A leucine sits on one helix of this target, a greasy side chain with an aspartate on one side and a glutamate on the other. The target is an HDOD domain-containing protein from Gammaproteobacteria, and the binder that covers this leucine is a 90-residue helical miniprotein.

The target sequence, possibly one domain of the full protein: MTADDYVEQASEIFVLSDSFIRIRELIDDESSTIDDISEVILLDPALSGTVLKLANSPFFSYPGKIDTISKAVLVLGITEVYNLVIAYFTTEAFKNIDANQDYLDEFWIKSVDCALLMKFLGTSLGIINAERLFILGLLHNLGELVVHQITTEKQRACDSQDINLLPWVKQQDVLGFTFGECSAELLKQWQLPYSIFAPIRDQDIDDLSQYTAETQLLYIAKRVMSKQQVFKDQNLDFNDLLTEEQLEPIRLDKKMLENAVDYCDLERLGLLSILNPSACMLY

The starting binder: MSRRERRRRASERLQRAYLPFEAKVVRRLSGGDERAVAALEALMAEARNAEQFFAARNHVREALVGYVRAGESLSLDQLEAIFDEYRRRQ

Predicted starting complex, target first:
Amino acid sequence: MTADDYVEQASEIFVLSDSFIRIRELIDDESSTIDDISEVILLDPALSGTVLKLANSPFFSYPGKIDTISKAVLVLGITEVYNLVIAYFTTEAFKNIDANQDYLDEFWIKSVDCALLMKFLGTSLGIINAERLFILGLLHNLGELVVHQITTEKQRACDSQDINLLPWVKQQDVLGFTFGECSAELLKQWQLPYSIFAPIRDQDIDDLSQYTAETQLLYIAKRVMSKQQVFKDQNLDFNDLLTEEQLEPIRLDKKMLENAVDYCDLERLGLLSILNPSACMLY
Amino acid sequence: MSRRERRRRASERLQRAYLPFEAKVVRRLSGGDERAVAALEALMAEARNAEQFFAARNHVREALVGYVRAGESLSLDQLEAIFDEYRRRQ
């Protein structure tokens, strides 16, 4: 089975809500207003509640209280509110997956970590439109859940804690594709923009010299996350997964990576409690 | 298991989930100063219930995020000032 075959079979299981489809249409429509988008959000109480919780989280560092969707859009901008909408509906689409809860909690921890690393590092580097970086990290590995749902044993066969056989290398051996490629195919079926699914498709290609900055950053952030979550009991160094040739062109150094890890450790639980409340009981 | 014992286990899970991360960050930012880690632990031990625990933890976490974003080290005096500000708010 190809990545396309997996996504086709999963398409009736992992569907986007009508609310998201309508918001996506409004964002793409140049004649729509902020009020049009806010009205659709307000008609979905769970979405509204989650957007307000995320907007008031320390993640955005806004000192005042955001108590309405209109204020969230005013303070954060429509692009940030849309990214929160994407985050909510992505996690919602996978809530009813047939999987062990401890497995799902570990999956979302890794996804949230990658999202936090992307945002922190992007902000530290002065990358414009850093809000997309968070979404790239959050969505980067959804293909794991697709493969888990359709062929659980094949997903488990891709597990690796061997530093000499990285999980995405093993995915190629077992499946003929990576979970990142499968993630991108799902996002493409959901009609998300090329700017979101292309870096996710390309995250595991080792020749970084041909990547955009955000694709290079996703490659790096995934390996920092993997050091902390996949190989956590092995006391690895960053240089066990990343080289100076990979870090220098994007102006990253070890101190910035250490700060990013600390940021992630401090912010993870707050974000998980908003996006996946059941996971916070593990921490 | 009694209701009281369930509450204690829930509190213990919260402490394990949150304090090790703040302690790790304080240790790194202070250059390994174990007096700073001990001061953090002492502050968290003042909490008499989950509400006080989360309030103290959130105050410390917000300050630590500031130091992490700035790329700054954290002296024991600066950490004690963070704790003094929290205590004044109580």

That leucine is the target's L266. The binder reaches it and its neighbors with helix 1 and helix 3. Mutations are always in the binder, and each trial is built on and compared with the incumbent, the best design so far. All structures and outcomes here come from prediction, and none has been checked by experiment.

Trial 1 makes L64Q and R69P in helix 3, where L64 rests against the target's L266 and R69 hydrogen bonds to the target's S61. Computed binding drops sharply. The model cannot place the variant reliably, so there are no new contacts to read. Glutamine puts a polar group beside a leucine and proline tends to break helices, so either could be responsible.

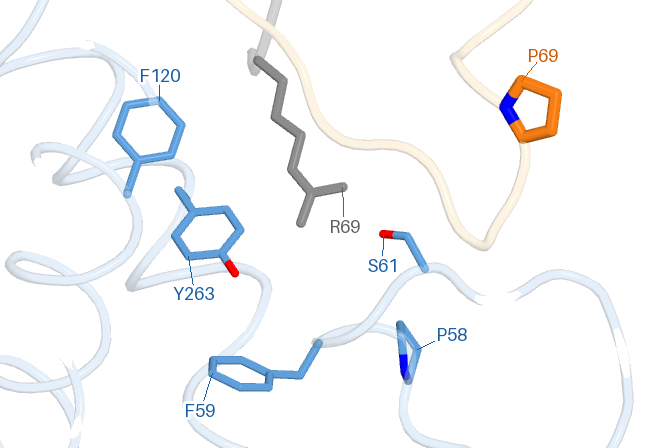
R69P laid onto the earlier pose near target S61, F120 and Y263, with the old side chain gray, the new one orange and the target's residues blue. Throughout, dashed lines are the polar contacts of just the one model drawn; only those that persist from model to model count as bonds in the text.

Trial 2 combines R13Y and V25R in helix 1. R13 has no regular partner, while V25 sits against the target's D262 and L266. By the model, this variant is far less likely to bind, and its position is uncertain. Arginine might seem a good match for D262, but it may be too long for the space valine fills.

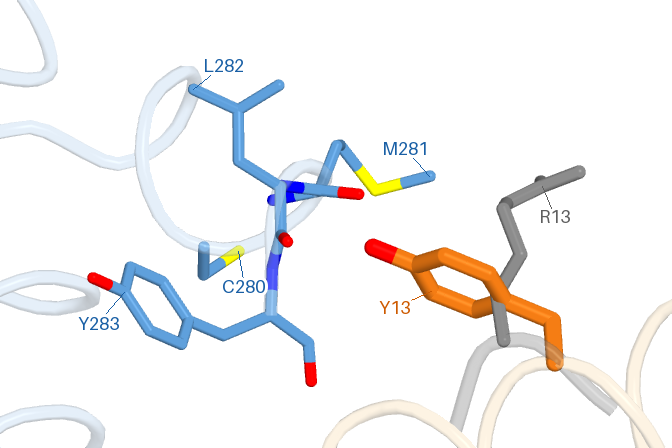
R13Y laid onto the earlier pose, near target residues C280 to Y283.

In trial 3, E22G removes a side chain that grazes the target's L266, and V25I adds a carbon to the valine over D262 and L266. Predicted binding is much weaker, again with no dependable complex. Glycine may loosen helix 1, or even isoleucine may crowd position 25.

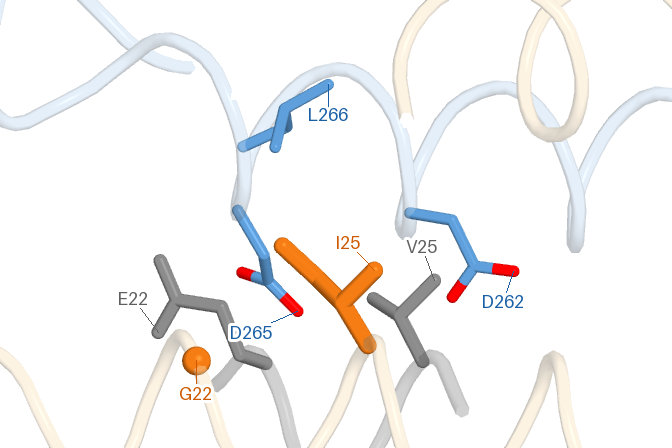
V25I and E22G beside target D262, D265 and L266.

Trial 4 changes two aromatics with Y18H and F21E. Y18 brushes the target's L269 and Y283, and F21 lies against D265 and Y283. Computed binding goes down. H18 finds no lasting partner, while E21 stays by D265 and forms a salt bridge with the target's R268. That bridge may be poor compensation for losing the ring against Y283 and putting one acid beside another.

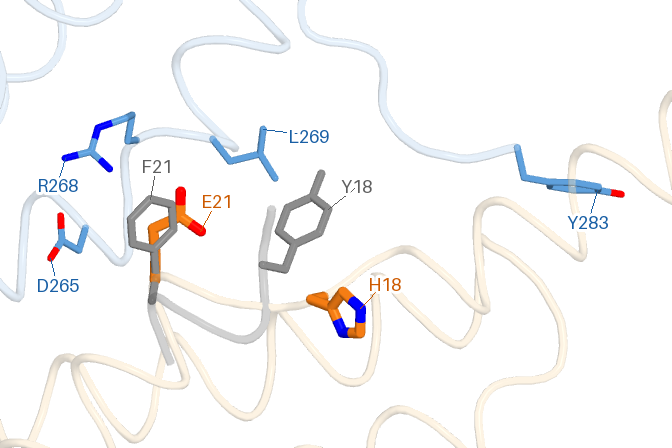
F21E and Y18H with target D265, R268, L269 and Y283.

Trial 5 pairs Y18K with R69L, replacing the tyrosine that skims the target's L269 and Y283 and the arginine bonded to the target's S61. Predicted binding is essentially unchanged. K18 holds nothing, but L69 settles against the target's F120 and Y263. The binder's K24 also gains a salt bridge to D262, and its V65 reaches E267. The S61 bond looks replaceable, perhaps because hydrophobic contact makes up for it.

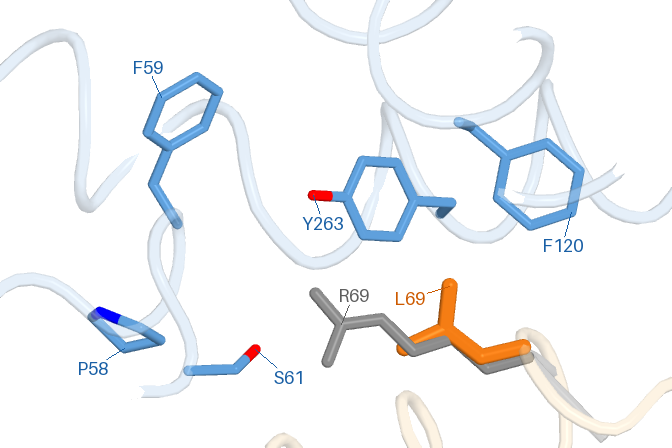
R69L among target S61, F120 and Y263.

Trial 6 makes E62R and V65A in helix 3. E62 only skirts the target's P58, whereas V65 nestles against Y263 and L266. The variant is predicted to bind more weakly. R62 has no consistent contact, and A65 just grazes L266 and E267. Alanine probably leaves a gap over the hydrophobic surface, though E62R may contribute.

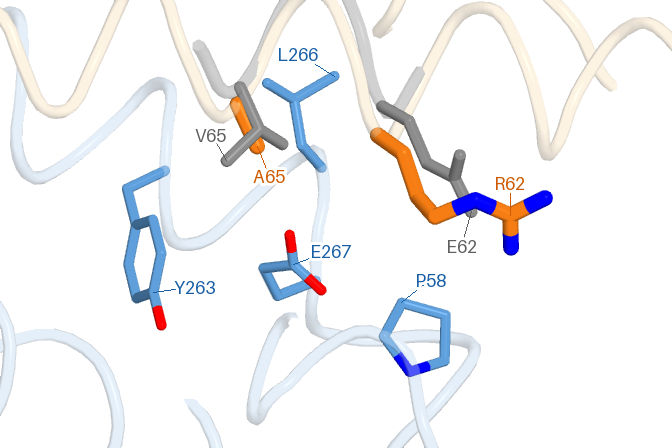
V65A and E62R with target P58, Y263, L266 and E267.

Trial 7 tries Y18F and F21I, at the tyrosine lightly touching the target's L269 and Y283 and the phenylalanine against D265 and Y283. Computed binding goes up. F18 now lies against Y283, and I21 covers D265 and L266. The binder's K24 adds a salt bridge to D262, and its R61 leaves the target's P58 and hydrogen bonds to the backbone of L266. The two hydrophobic side chains may share this surface better, though their effects cannot be separated. Both mutations enter the incumbent.

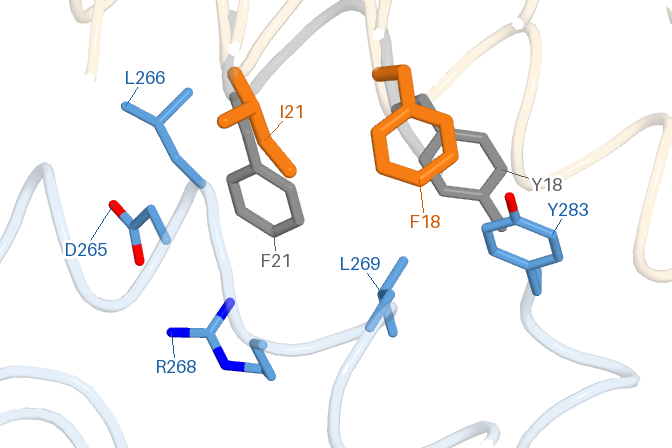
F21I and Y18F near target D265, L266, L269 and Y283.

Trial 8 brings S11P and K24D to helix 1. S11 makes no regular contact, and K24 forms salt bridges with the target's D262 and D265. The model finds binding much less likely. Neither new residue engages the target, and the binder's R28 loses its hold on E258 and N259. An aspartate facing aspartates is probably repelled, and the proline may distort the helix as well.

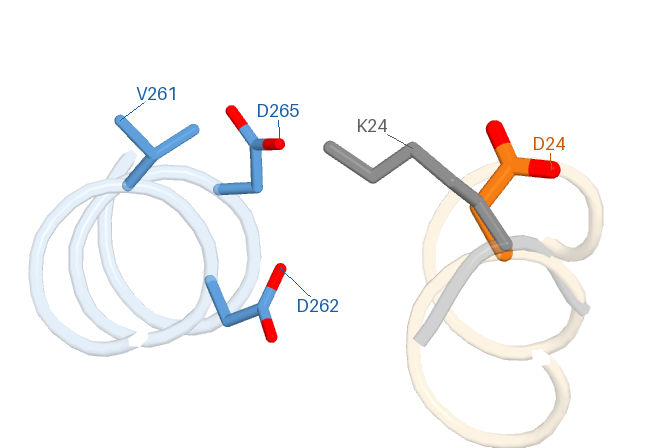
K24D opposite target V261, D262 and D265.

Trial 9 makes V25T and R28N. V25 covers the target's D262 and L266, while R28 forms salt bridges with E258 and D262 and hydrogen bonds to N259. Computed binding falls steeply. T25 retains only L266, and N28 only a hydrogen bond to D262. The binder's R69 gains a hydrogen bond to Y263, but its G71 loses a backbone bond to K255. Asparagine likely lacks the reach and charge for this acidic patch, and threonine's polarity may add to the cost.

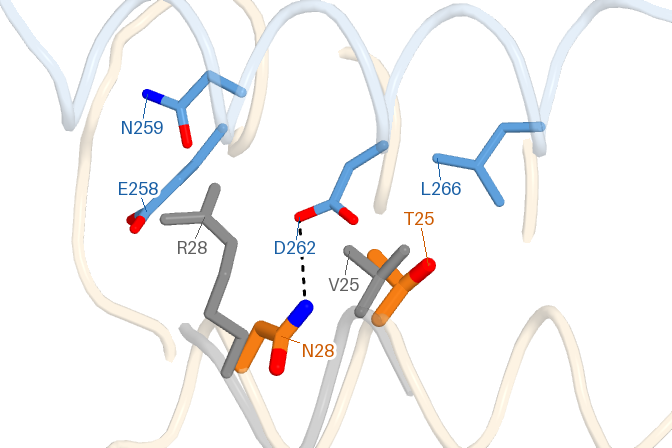
R28N and V25T with target E258, N259, D262 and L266.

In trial 10, F18Y and R69Y replace the phenylalanine against the target's Y283 and the arginine that now touches both S61 and F120 on the target. Computed binding holds about level. Y18 loses steady contact, while Y69 spreads across the target's F120, T123 and Y263. The binder's R61 swaps its L266 backbone bond for a salt bridge with E267. A gain at 69 could be offsetting a loss at 18, or both could be neutral.

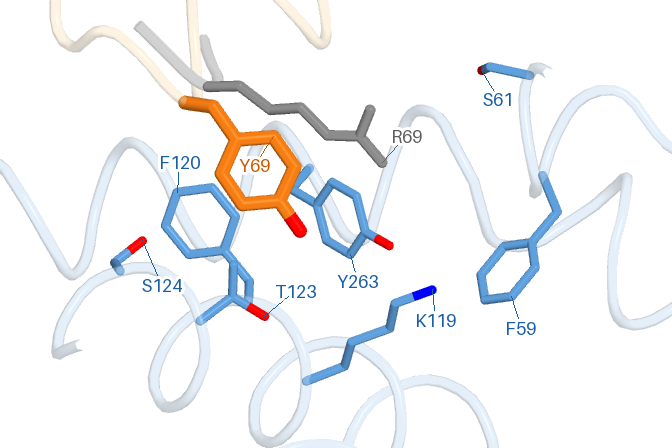
R69Y near target S61, F120, T123 and Y263.

Trial 11 makes A10G and L14I early in helix 1, where neither residue has a lasting target contact. The variant is predicted to bind about as tightly as the incumbent. G10 and I14 also stay clear of the target, which probably explains the tolerance.

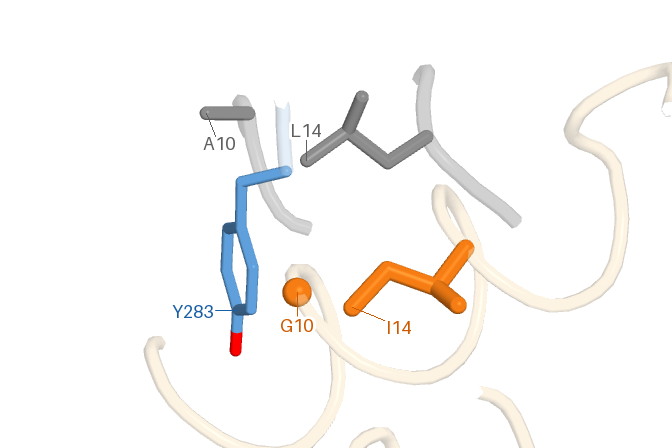
L14I and A10G near target Y283, with the old binder laid onto the new pose.

Trial 12 couples R28Y with G71Q. R28 engages the target's E258, N259 and D262, and G71, in the loop after helix 3, bonds to K255 through its backbone. Predicted binding is far weaker, and the model settles on no convincing arrangement. Tyrosine cannot make arginine's salt bridges, and the loop may need glycine's flexibility.

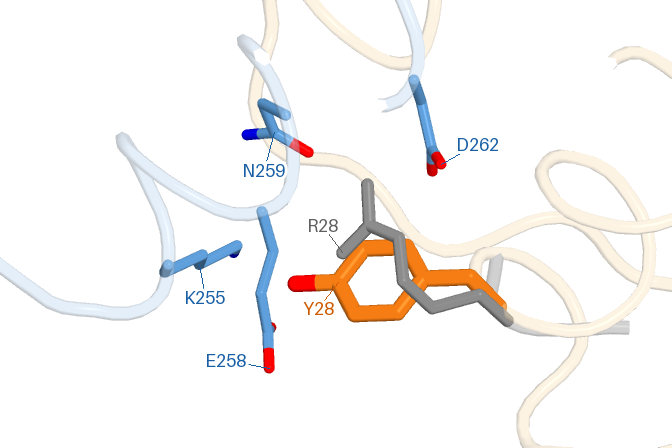
R28Y laid onto the earlier pose, facing target K255, E258, N259 and D262.

Trial 13 tests F18M and G71L, changing the ring against the target's Y283 and the glycine bonded to K255. By the model, the variant is less likely to bind. M18 moves to the target's L269, and L71 loses the K255 bond. A side chain at 71 may disfavor the loop shape behind that bond, although leaving Y283 could also matter.

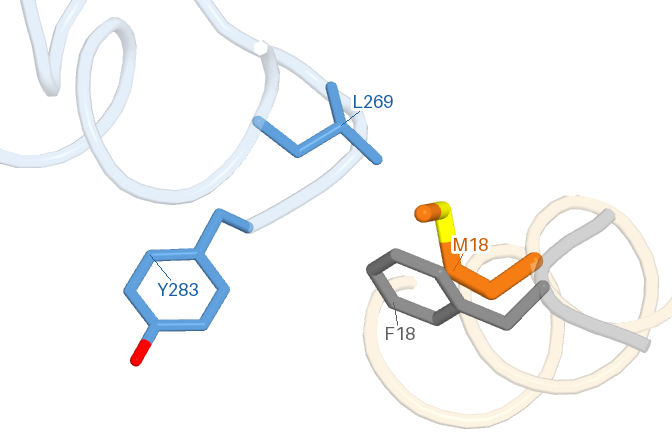
F18M with target L269 and Y283.

Trial 14 makes P20R and I21F. P20 sits in helix 1 without a regular partner, and I21 lies on the target's D265 and L266. The variant is predicted to bind more tightly. The binder shifts its pose: R20 hydrogen bonds to the backbone of the target's Y283, and F21 spans D265, L269 and Y283. The binder's L14 reaches C280, F18 moves from Y283 to L269 and G270, and K24 gives up D262 while leaning on D265. Removing proline may let helix 1 lie better along the target, with arginine securing the chain's end, but neither mutation is tested alone. Both are carried forward.

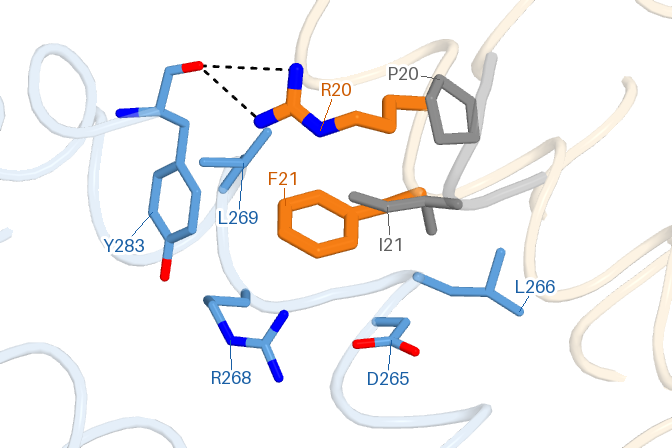
I21F and P20R near target D265, L266, L269 and Y283.

Trial 15 introduces E22R and R69K. E22 brushes the target's L266, and R69 rests on F120. Computed binding goes down a long way. R22 touches L266 and bonds to its backbone, while the binder's R57 loses its own bond there. K69 only skims F120 and Y263, and the binder's V68 replaces V65 against Y263. Since earlier changes at 69 could be tolerated, R22 displacing R57 is a plausible cause, though an unproven one.

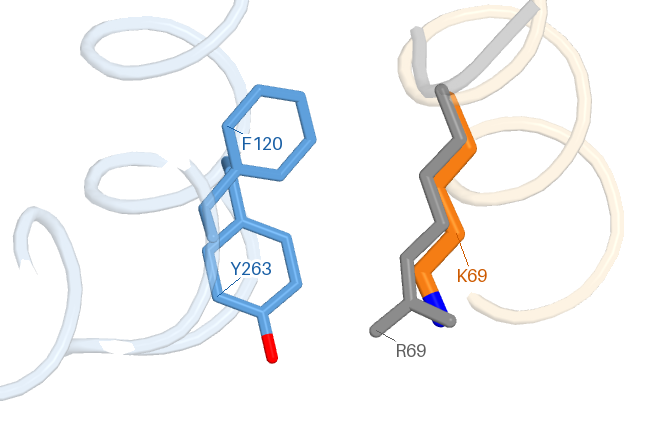
R69K beside target F120 and Y263.

Trial 16 makes L14V and V25Y, at the leucine now touching the target's C280 and the valine over D262 and L266. The variant is much less likely to bind, by the model, and has no trustworthy placement. Tyrosine is probably too bulky here. Every replacement of V25 has come with a large predicted loss, though always alongside another mutation.

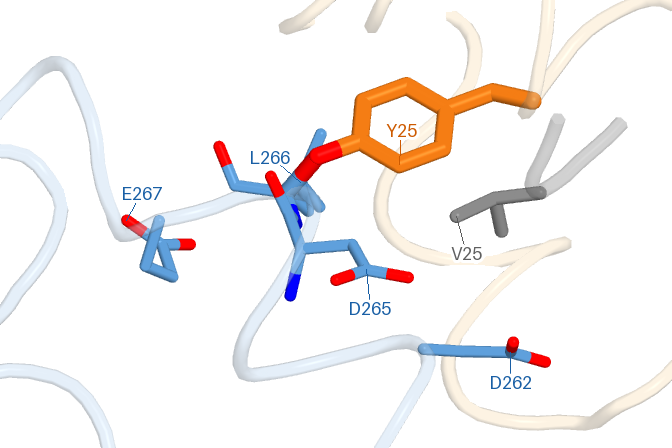
V25Y with target D262, D265, L266 and E267.

Trial 17 reverses two charges with R20E and R28E. R20 bonds to the backbone of the target's Y283, and R28 engages E258, N259 and D262. Predicted binding weakens drastically, leaving no reliable complex to inspect. Glutamate at 28 would face acids, making repulsion a likely reason, and at 20 it could not donate arginine's hydrogen bond.

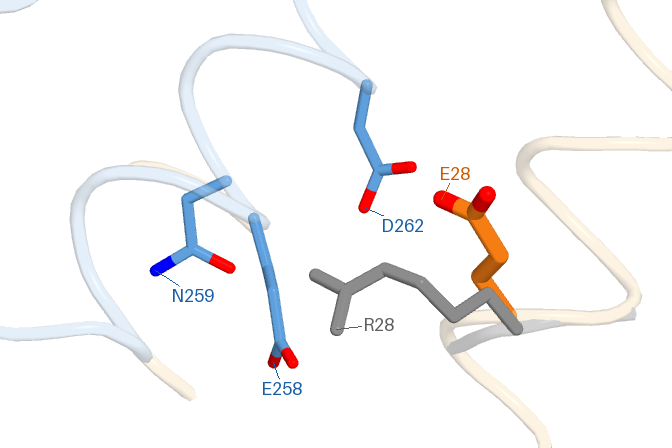
R28E laid onto the earlier pose, opposite target E258, N259 and D262.

The best design overall comes from trial 14. It differs from the start by Y18F and P20R, with position 21 back at phenylalanine. Its interface is modelled with confidence, and its predicted binding is far stronger than the starting design's.

Its sequence: MSRRERRRRASERLQRAFLRFEAKVVRRLSGGDERAVAALEALMAEARNAEQFFAARNHVREALVGYVRAGESLSLDQLEAIFDEYRRRQ

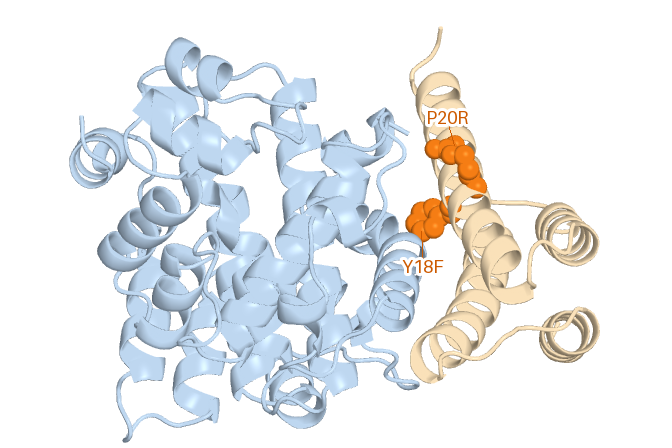
The final complex, with the target pale blue, the binder pale orange and the side chains that differ from the start as orange spheres.

Because mutations come in pairs, the advice for any one position is an inference. The predictions favor positive side chains facing the target's acidic stretch: the binder's R28 at E258 and D262, K24 at D265, and R61 at E267. They favor compact hydrophobic residues in the center, with the binder's V25 and L64 on L266, V65 on Y263 and V68 on F120.

Toward the target's C-terminus, the favored arrangement has the binder's F18 and F21 on L269, R20 bonding to the backbone of Y283, and R13 and L14 reaching M281 and C280. At the other end, glycine at binder position 71 keeps the backbone bond to K255. Position 69 appears more forgiving, accepting leucine or tyrosine against the target's F120 and Y263.

The predictions disfavor acids at binder positions 21, 24 and 28, anything tried in place of V25 or G71, a smaller side chain at 65, and new prolines in the helices. They also caution against changing E22, slight as its own contact is.